# Reading a Response Regulator's Surface: Which Side Chains Suit It?

Target, a two-component system response regulator from Pseudomonadota (possibly one domain of it): MTSDTINNKHRPAQVLLVEDNYGDILLTRRAFADAKISNDLHVAASGEEAVEMLYKKGAWENSPTPDLILLDLNLPGMSGQDVLKLIKQDDLLKKIPVVILSSSKADQDVVKSYNLHANGYVVKPVSLENFSEVVQKLEQFWFSLVVLPCPSADESDM

Starting binder, an 84-residue minibinder of four helices: MSKKEKILEGLQKLFENKDKMSDEQVVKAADGFIRFAAEGLGDKEQAENLREALEEVAKDGGVRQFLIALIFSLVLQLFFSSSQ

Predicted starting complex, target first:
Amino acid sequence: MTSDTINNKHRPAQVLLVEDNYGDILLTRRAFADAKISNDLHVAASGEEAVEMLYKKGAWENSPTPDLILLDLNLPGMSGQDVLKLIKQDDLLKKIPVVILSSSKADQDVVKSYNLHANGYVVKPVSLENFSEVVQKLEQFWFSLVVLPCPSADESDM
Amino acid sequence: MSKKEKILEGLQKLFENKDKMSDEQVVKAADGFIRFAAEGLGDKEQAENLREALEEVAKDGGVRQFLIALIFSLVLQLFFSSSQ
């Protein structure tokens, strides 16, 4: 049974953002809105709240299971590292990809120490110059790799 | 159209088409993402970790969920990389 085909569009990605910084929360909401990629962004402002959401406890009993977790390791109280450890040790939760929101090498070392190879990707700030070069390579790669159903003579610059 | 807008359009199209792609095509797209984005951003160690993760996901299923994670991470990088 495949419910996704019923909507003739893709289901919104269910994204859990674990972040206590209000400014970073707003920037993330704006980034996803501007990208025009269908998503539902759920925010846990603490590690404790994230755990309640992931285990669907209390006020969160009707929360959807995330497709993706965005995790700031620098949380007050229960640290992001503690949240990551809990996710990794749970047979169901460990399958959910986790993107670490940090540019620090210390945070990257934390991710490696928990063997999160299948679930980890660290987002870090990049210079605009380096980013433009990556953009050009990705554009060429996506065009050459993404299957176009039927390239025509009129697709010279698609 | 700016380079940022071109990337976002490409990511949007990839996201919209991920379920029409075979598992093999999804794996190739994710591998390409890892190669160009992570290595181009100067973190070869992370690229190696992500490639290992992709191999695990390809065995166990979930390649589309993995691709979703890569797409959203690049969106965040686009917005965190510049404020000008």
């Amino acid at each position: 049974m495949t419910s996704d085909t019923i909507n003739n569009k893709h289901r919104p990605a269910q994204v859990l953002l674990v972040e206590d910084n209000y400014g970073d929360i707003l920037l993330t909401r704006r980034a996803f809105a501007d990208a025009k990629i269908s998503n539902d962004l759920h925010v846990a402002a603490s590690g404790e709240e994230a755990v309640e959401m992931l285990y669907k406890k209390g006020a969160w009993e009707n929360s959807p299971t995330p497709d993706l977790i965005l995790l700031d390791l620098n949380l007050p109280g229960m640290s992001g590292q503690d949240v990551l450890k809990l996710i990794k040790q749970d047979d169901l939760l460990k399958k959910i990809p986790v993107v670490i929101l940090s540019s620090s090498k210390a945070d990257q070392d934390v991710v490696k120490s928990y063997n999160l190879h299948a679930n980890g990707y660290v987002v870090k700030p990049v210079s605009l110059e380096n980013f433009s070069e990556v953009v050009q390579k990705l554009e060429q790669f996506w065009f050459s790799l993404v299957v176009l159903p039927c390239p025509s003579a009129d697709e010279s610059d698609m | 159209m700016s380079k940022k807008e071109k990337i976002l359009e490409g990511l949007q199209k990839l996201f919209e088409n991920k379920d029409k792609m075979s598992d093999e095509q999804v794996v190739k797209a994710a591998d390409g993402f890892i190669r160009f984005a992570a290595e181009g951003l100067g973190d070869k160690e992370q690229a190696e970790n992500l490639r290992e993760a992709l191999e695990e996901v390809a065995k166990d299923g979930g390649v589309r969920q993995f691709l979703i994670a890569l797409i959203f991470s690049l969106v965040l990088q686009l917005f965190f990389s510049s404020s000008q």

## The site

The target offers a greasy groove lined by A13, F32, L68, L70, V99 and Y121, and beside it a patch rich in aromatics, with F131, V135, L138, F141 and W142. Around these lie polar and charged residues, among them K95, K112, N119 and K124. In the starting design, binder helix 4 fills the groove, helices 1 and 2 cover the aromatic patch, and helix 3 runs along the K112 side.

Everything here, structures and effects alike, is a structural model's prediction: likely, but not verified by experiment. Each trial alters the current lead, the best design so far, and a replacement is kept only if its trial produces a new lead.

## The aromatic patch and the groove

What happens when F33I/F36Y/L74F is made in the starting design? On helix 2, F33 packs against the target's Y121 and W142, and F36 against K137, L138 and F141. On helix 4, L74 touches F131 and L138.

Predicted binding is much weaker, and the starting design remains the current lead. The model finds no trustworthy placement for this variant, so its contacts cannot be read. One possible factor is that isoleucine takes away an aromatic ring that faced two others.

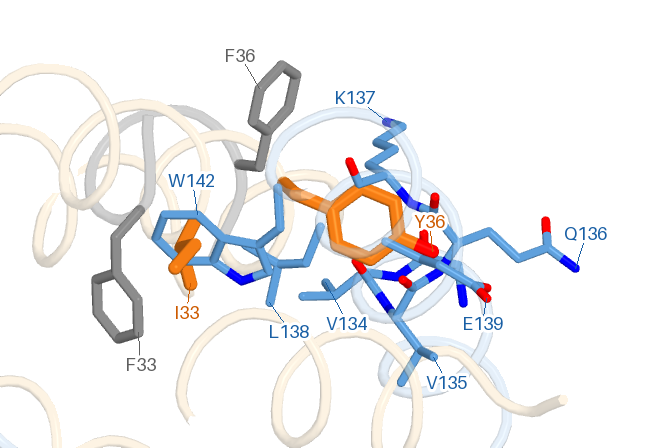
Close-up of F36Y and F33I, with the old side chain gray, the new one orange and target residues blue, including V135, L138 and W142; the variant is laid onto the earlier design's pose. Throughout, dashed lines are the polar contacts of just the one model drawn; the text counts only contacts that most of the models share.

How does the same design respond to I7L/A69P/F72M/L78A? I7 on helix 1 rests on the target's F131 and V135. On helix 4, A69 meets P97, F72 reaches into the groove at A13, F32, I37, N39 and L68, and L78 touches F131.

This too is a much poorer predicted binder, again without a dependable pose, and the lead is unchanged. Proline inside a helix breaks the regular backbone hydrogen bonding, so A69P may be a cause, though the four replacements cannot be separated.

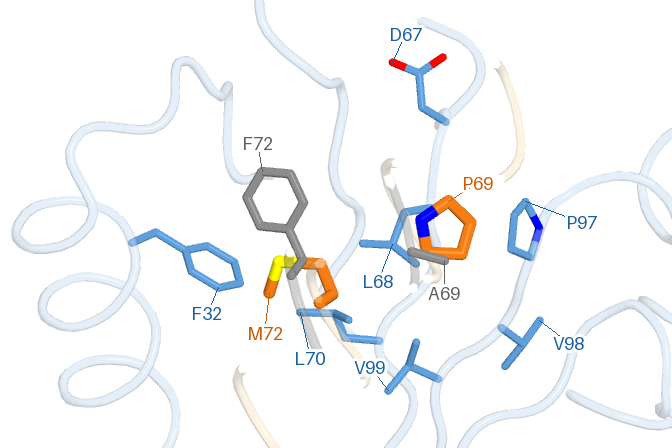
Close-up of F72M and A69P near F32, L68, L70 and P97 of the target, with the variant laid onto the earlier design's pose.

## The polar rim

Next comes F15Y/K44E/G62R. F15 on helix 1 packs against the target's A13 and I37, while K44 on helix 3 and G62 on helix 4 have no steady contact. Does the trio help or hurt?

The modelled interaction gets stronger, and this variant becomes the current lead. Y15 keeps its packing and adds hydrogen bonds to the backbone of A13 and S38. R62 hydrogen-bonds to N119 and to the backbone of K95. E44 still touches nothing. The gain probably reflects the new polar groups finding partners, but the trial does not divide the credit.

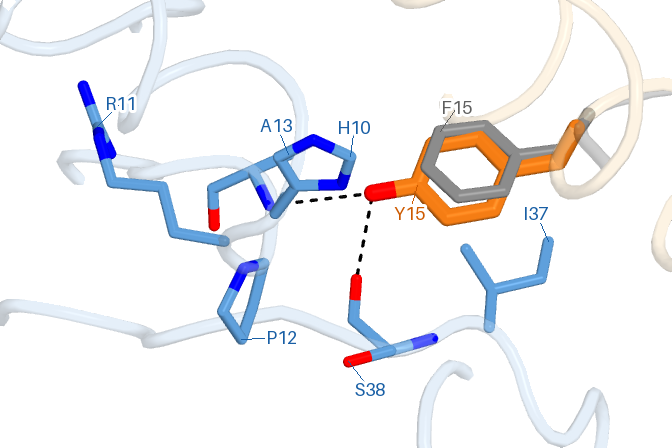
Close-up of F15Y with target residues including A13, I37 and S38.

With R62 now in the lead, what does D19Y/R35K/R62M/F66W do? D19 on helix 1 sits at the edge of contact with the target's K9, R35 on helix 2 has no steady contact, and F66 on helix 4 packs against Y121.

The replacements are predicted to weaken binding greatly, so the lead stays. M62 loses every contact R62 had, W66 moves from Y121 to N119, and Y19 packs on K9. The binder also shifts. Methionine cannot replace arginine's charge or hydrogen bonds, which may be part of the loss.

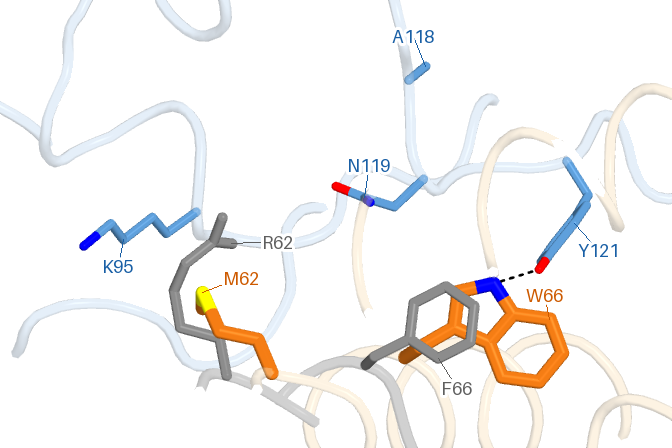
Close-up of R62M and F66W with K95, A118, N119 and Y121 of the target.

## Helix 1 and the middle of helix 4

Would I7V/G10K/F33Y/V75I suit the surface? In the lead, I7 touches the target's V135 and L138, G10 only grazes W142, F33 packs against F141 and W142, and V75 sits among A31, F32 and A35.

The prediction is a loss, and the lead holds. The binder settles in a different pose, in which V7, K10 and Y33 have no steady contact, while I75 keeps all three of V75's neighbors. Since the whole placement changes, no single replacement can be blamed.

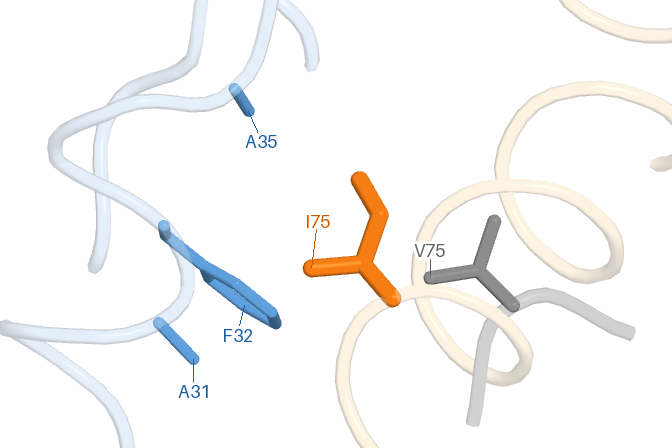
Close-up of V75I with A31, F32 and A35 of the target, the old binder laid onto the new pose.

What of G10D/A69V/F80L? G10 still only grazes the target's W142, A69 packs against P97 and Y121, and F80, near the end of helix 4, packs on L27.

This variant is a much poorer predicted binder and is set aside. D10 now packs on W142, V69 trades Y121 for L68, and L80 keeps L27. Elsewhere, Q46 loses its hydrogen bond to the backbone of V122. Aspartate is short and charged, perhaps a poor match for a large aromatic ring.

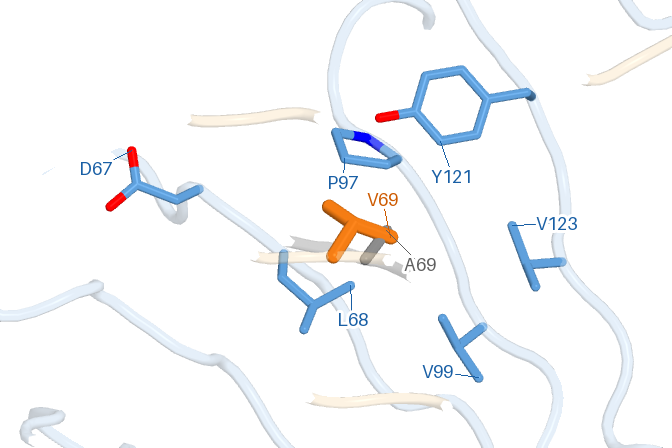
Close-up of A69V with target residues including L68, P97 and Y121.

Now take K3E/G10A/Q12T, all on helix 1. K3 packs on the target's V135, G10 is as before, and Q12 packs on K36 while hydrogen-bonding to its backbone. Which way does the prediction go?

Sharply down, with a large predicted loss and no change of lead. E3 touches S132 and V135, A10 touches nothing steadily, and T12 hydrogen-bonds to the backbone of A35 instead. Threonine is shorter than glutamine, which may be why the K36 contacts disappear.

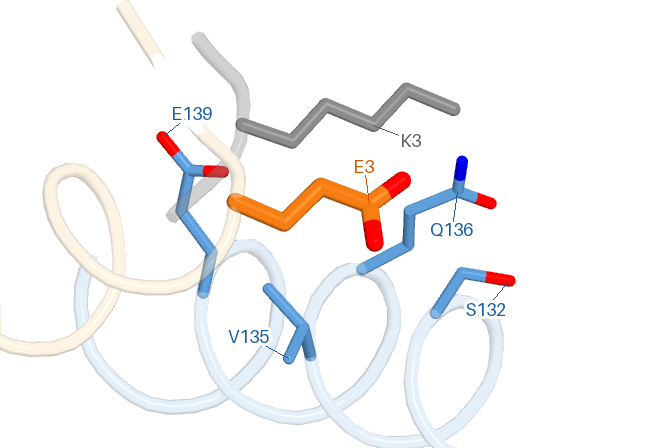
Close-up of K3E with S132, V135, Q136 and E139 of the target.

## The far half of helix 4

How does the lead take A29T/L74M/L76A/F79H? A29 on helix 2 lies at the margin of the target's F141 and L145. On helix 4, L74 packs on L138, L76 on F32 and L70, and F79 on R30, A31 and D34.

Predicted binding is far weaker, so the lead survives. M74 loses its contact, A76 hardly reaches F32 and L101, and H79 packs on L27, R30 and A31. Alanine is much smaller than leucine and probably leaves the groove underfilled.

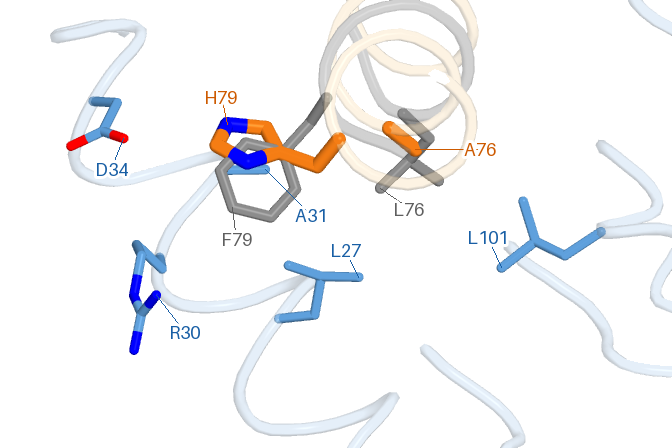
Close-up of F79H and L76A with L27, R30, A31, D34 and L101 of the target, the old binder laid onto the new pose.

Can a larger ring help, as in I7F/M21L/R62N/S73F? I7 touches the target's V135 and L138, M21 has no steady contact, R62 holds K95 and N119, and S73 on helix 4 packs on V99 and V123.

The modelled interaction gets weaker, and the lead remains. F7 keeps its neighbors, and F73 packs on V99, G120, Y121 and V122, yet N62 touches nothing. Asparagine is shorter and uncharged, so losing arginine's contacts may outweigh what F73 adds.

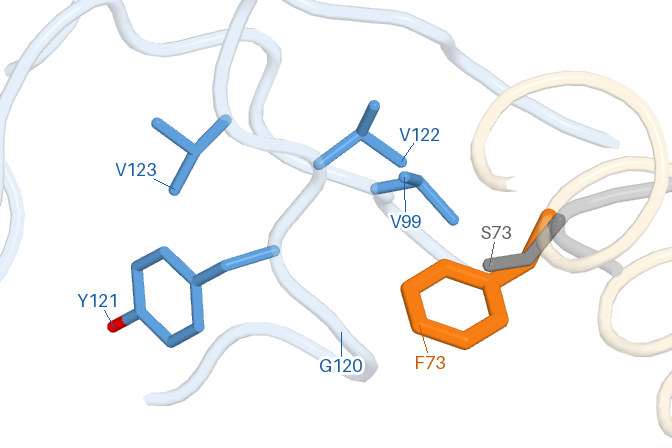
Close-up of S73F with V99, G120, Y121, V122 and V123 of the target.

Then G10K/D60Q/Q77I. G10 barely reaches the target's W142, D60 on helix 3 has no contact, and Q77 on helix 4 lies loosely near V123, K124, P125, V126 and L128. What is the effect?

A predicted gain, and a new current lead. K10 packs on F143, I77 packs on V123, and Q60 stays free of the target. Y15 gives up its contacts with S38, so the change is not all profit. Isoleucine is nonpolar and likely suits its mostly greasy neighbors better than glutamine, although K10 may contribute as well.

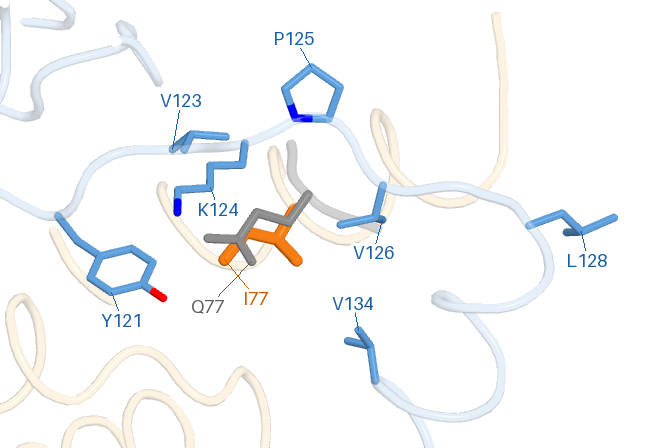
Close-up of Q77I with target residues including V123, P125, V126 and L128.

## The helix 3 edge and its surroundings

What follows from K13V/F33Y/E45Q/A53N? K13 on helix 1 is free, and F33 packs on the target's Y121 and W142. On helix 3, E45 has a salt bridge with K112 but lies close to the like-charged D109, and A53 grazes A118 and N119.

The set is predicted to strengthen binding and becomes the current lead. Q45 packs on Q108, and N53 hydrogen-bonds to the backbone of A118. V13 and Y33 make only marginal contact. Removing a negative charge near D109 may repay the lost salt bridge, but N53 could matter just as much.

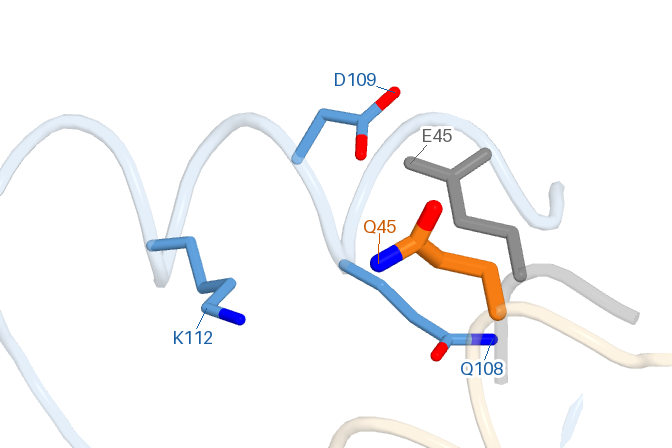
Close-up of E45Q with Q108, D109 and K112 of the target.

Consider E39N/L74I/I77L/F79M in that lead. E39 on helix 2 packs on the target's F141, L74 on L138 and W142, and F79 on A31, while I77 lies near V122 and V134.

The result is a much poorer predicted binder, and the lead is kept. N39 and I74 lose their contacts, L77 just reaches F131, and M79 packs on A31 and D34. The pose shifts, and D43 and Q46 lose contacts on the helix 3 side. Asparagine's shorter side chain may explain the loss of F141.

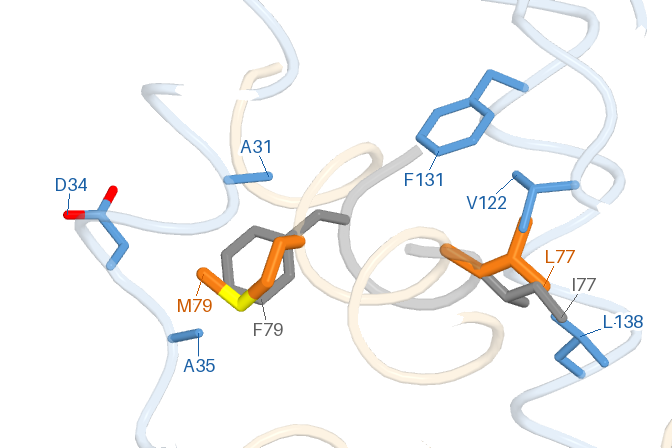
Close-up of F79M and I77L with target residues including A31, D34, V122 and F131, the old binder laid onto the new pose.

What does E5Q/D43G/Q45N/L78Y do? E5 on helix 1 only grazes the target's K36. D43, in the loop before helix 3, packs on K105 and hydrogen-bonds to Q108, where Q45 also packs. L78 lies near F131, V135 and L138.

Predicted binding is much weaker, leaving the lead in place. The pose is different, and none of the four new residues has a steady contact. Glycine has no side chain to offer K105 or Q108, which may contribute.

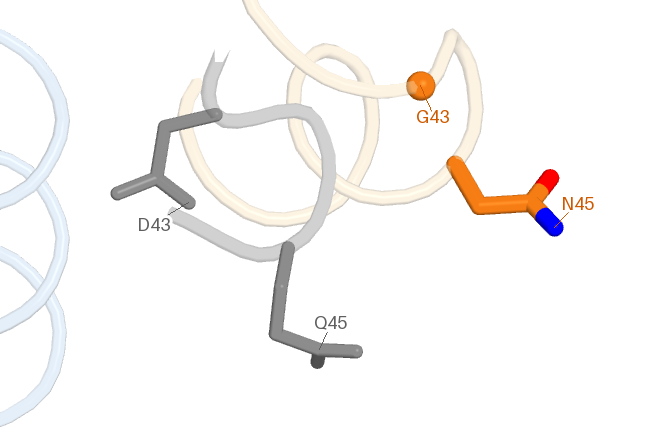
Close-up of D43G and Q45N, the old binder laid onto the new pose, with no target residue close enough to be drawn.

## W142 and K112 again

Does L11M/Y15W/A29V/L74H improve the lead? L11 packs on the target's W142, Y15 on I37, and L74 on L138 and W142, while A29's backbone hydrogen-bonds to W142.

It is predicted to weaken binding, so the lead is retained. M11 keeps W142, W15 packs on A13 and I37, and V29 packs on L145 without the backbone hydrogen bond. H74 touches L138, F141 and W142 and hydrogen-bonds to W142. With so many contacts kept or gained, they do not explain the result.

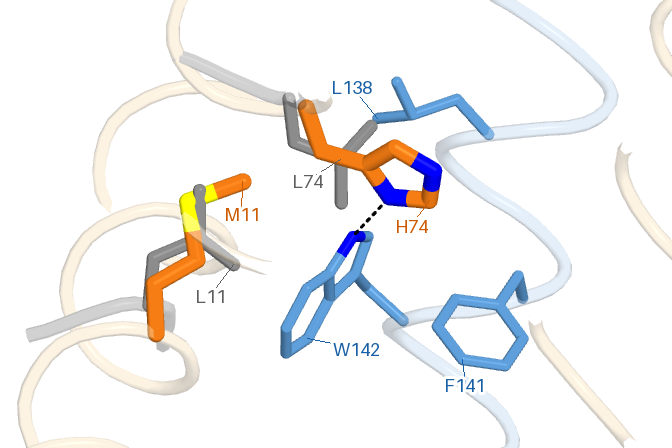
Close-up of L74H and L11M with L138, F141 and W142 of the target.

And K10V/L41Q/E52D/N53H? K10 packs on the target's F143 and L148, L41 on helix 2 grazes K105, E52 forms a salt bridge with K112, and N53 hydrogen-bonds to the backbone of A118.

A large predicted loss follows, and the lead stands. V10 packs on W142, Q41 and D52 have no steady contact, and H53 packs on N119 without the hydrogen bond. Aspartate is one carbon shorter than glutamate, which may put K112 out of reach.

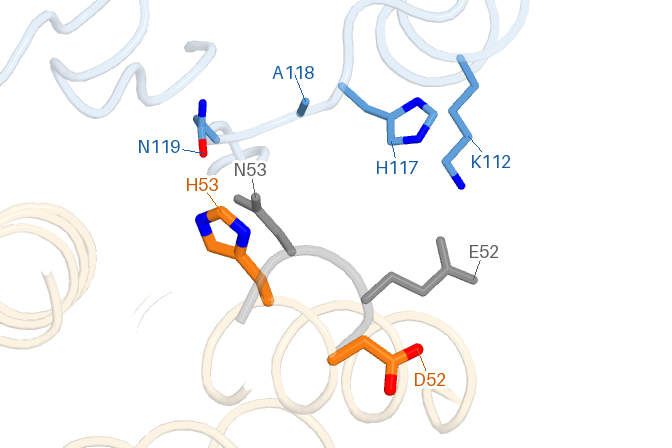
Close-up of N53H and E52D with K112, H117, A118 and N119 of the target.

## The complete complex

The best design overall is the lead set by K13V/F33Y/E45Q/A53N, which also carries F15Y/K44E/G62R and G10K/D60Q/Q77I. It is a far stronger predicted binder than the starting design.

Final binder: MSKKEKILEKLQVLYENKDKMSDEQVVKAADGYIRFAAEGLGDEQQAENLRENLEEVAKQGRVRQFLIALIFSLVLILFFSSSQ

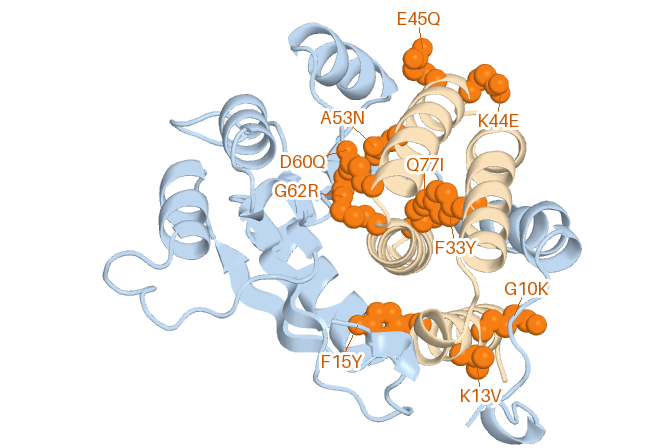
The whole final complex, target pale blue and binder pale orange, with the side chains that differ from the start as orange spheres.

## What this target wants from a binder

The predictions favor a greasy helix 4. F72, V75, L76 and F79 fill the groove around F32, L68 and L70, and L74 leans on L138 and W142. Every trial that alters one of these loses, though always in company. Position 77 favors isoleucine: glutamine gives way to it in a winning set, and leucine appears in a losing one. Position 69 favors a small residue, since proline and valine both occur in losing sets.

On helix 1, I7 and L11 supply nonpolar contact to the aromatic patch. Y15 belongs to a winning set, and tryptophan there to a losing one. K10 is less certain, because lysine appears in both a losing and a winning trial. So does Y33 on helix 2.

At the rim, the predictions favor side chains long enough to reach and polar enough to pair: R62 toward K95 and N119, Q12 toward K36, D43 and Q45 toward Q108, E52 toward K112, and N53 toward the backbone of A118. Shorter or nonpolar substitutes at these places tend to lose contacts.

What to avoid, then, is proline within helix 4, undersized residues in the groove, and shortened side chains at the rim. More contact alone is no guarantee, as F73 and H74 show. Because replacements were tried in groups, each of these lessons is a lead to test singly, not a settled rule.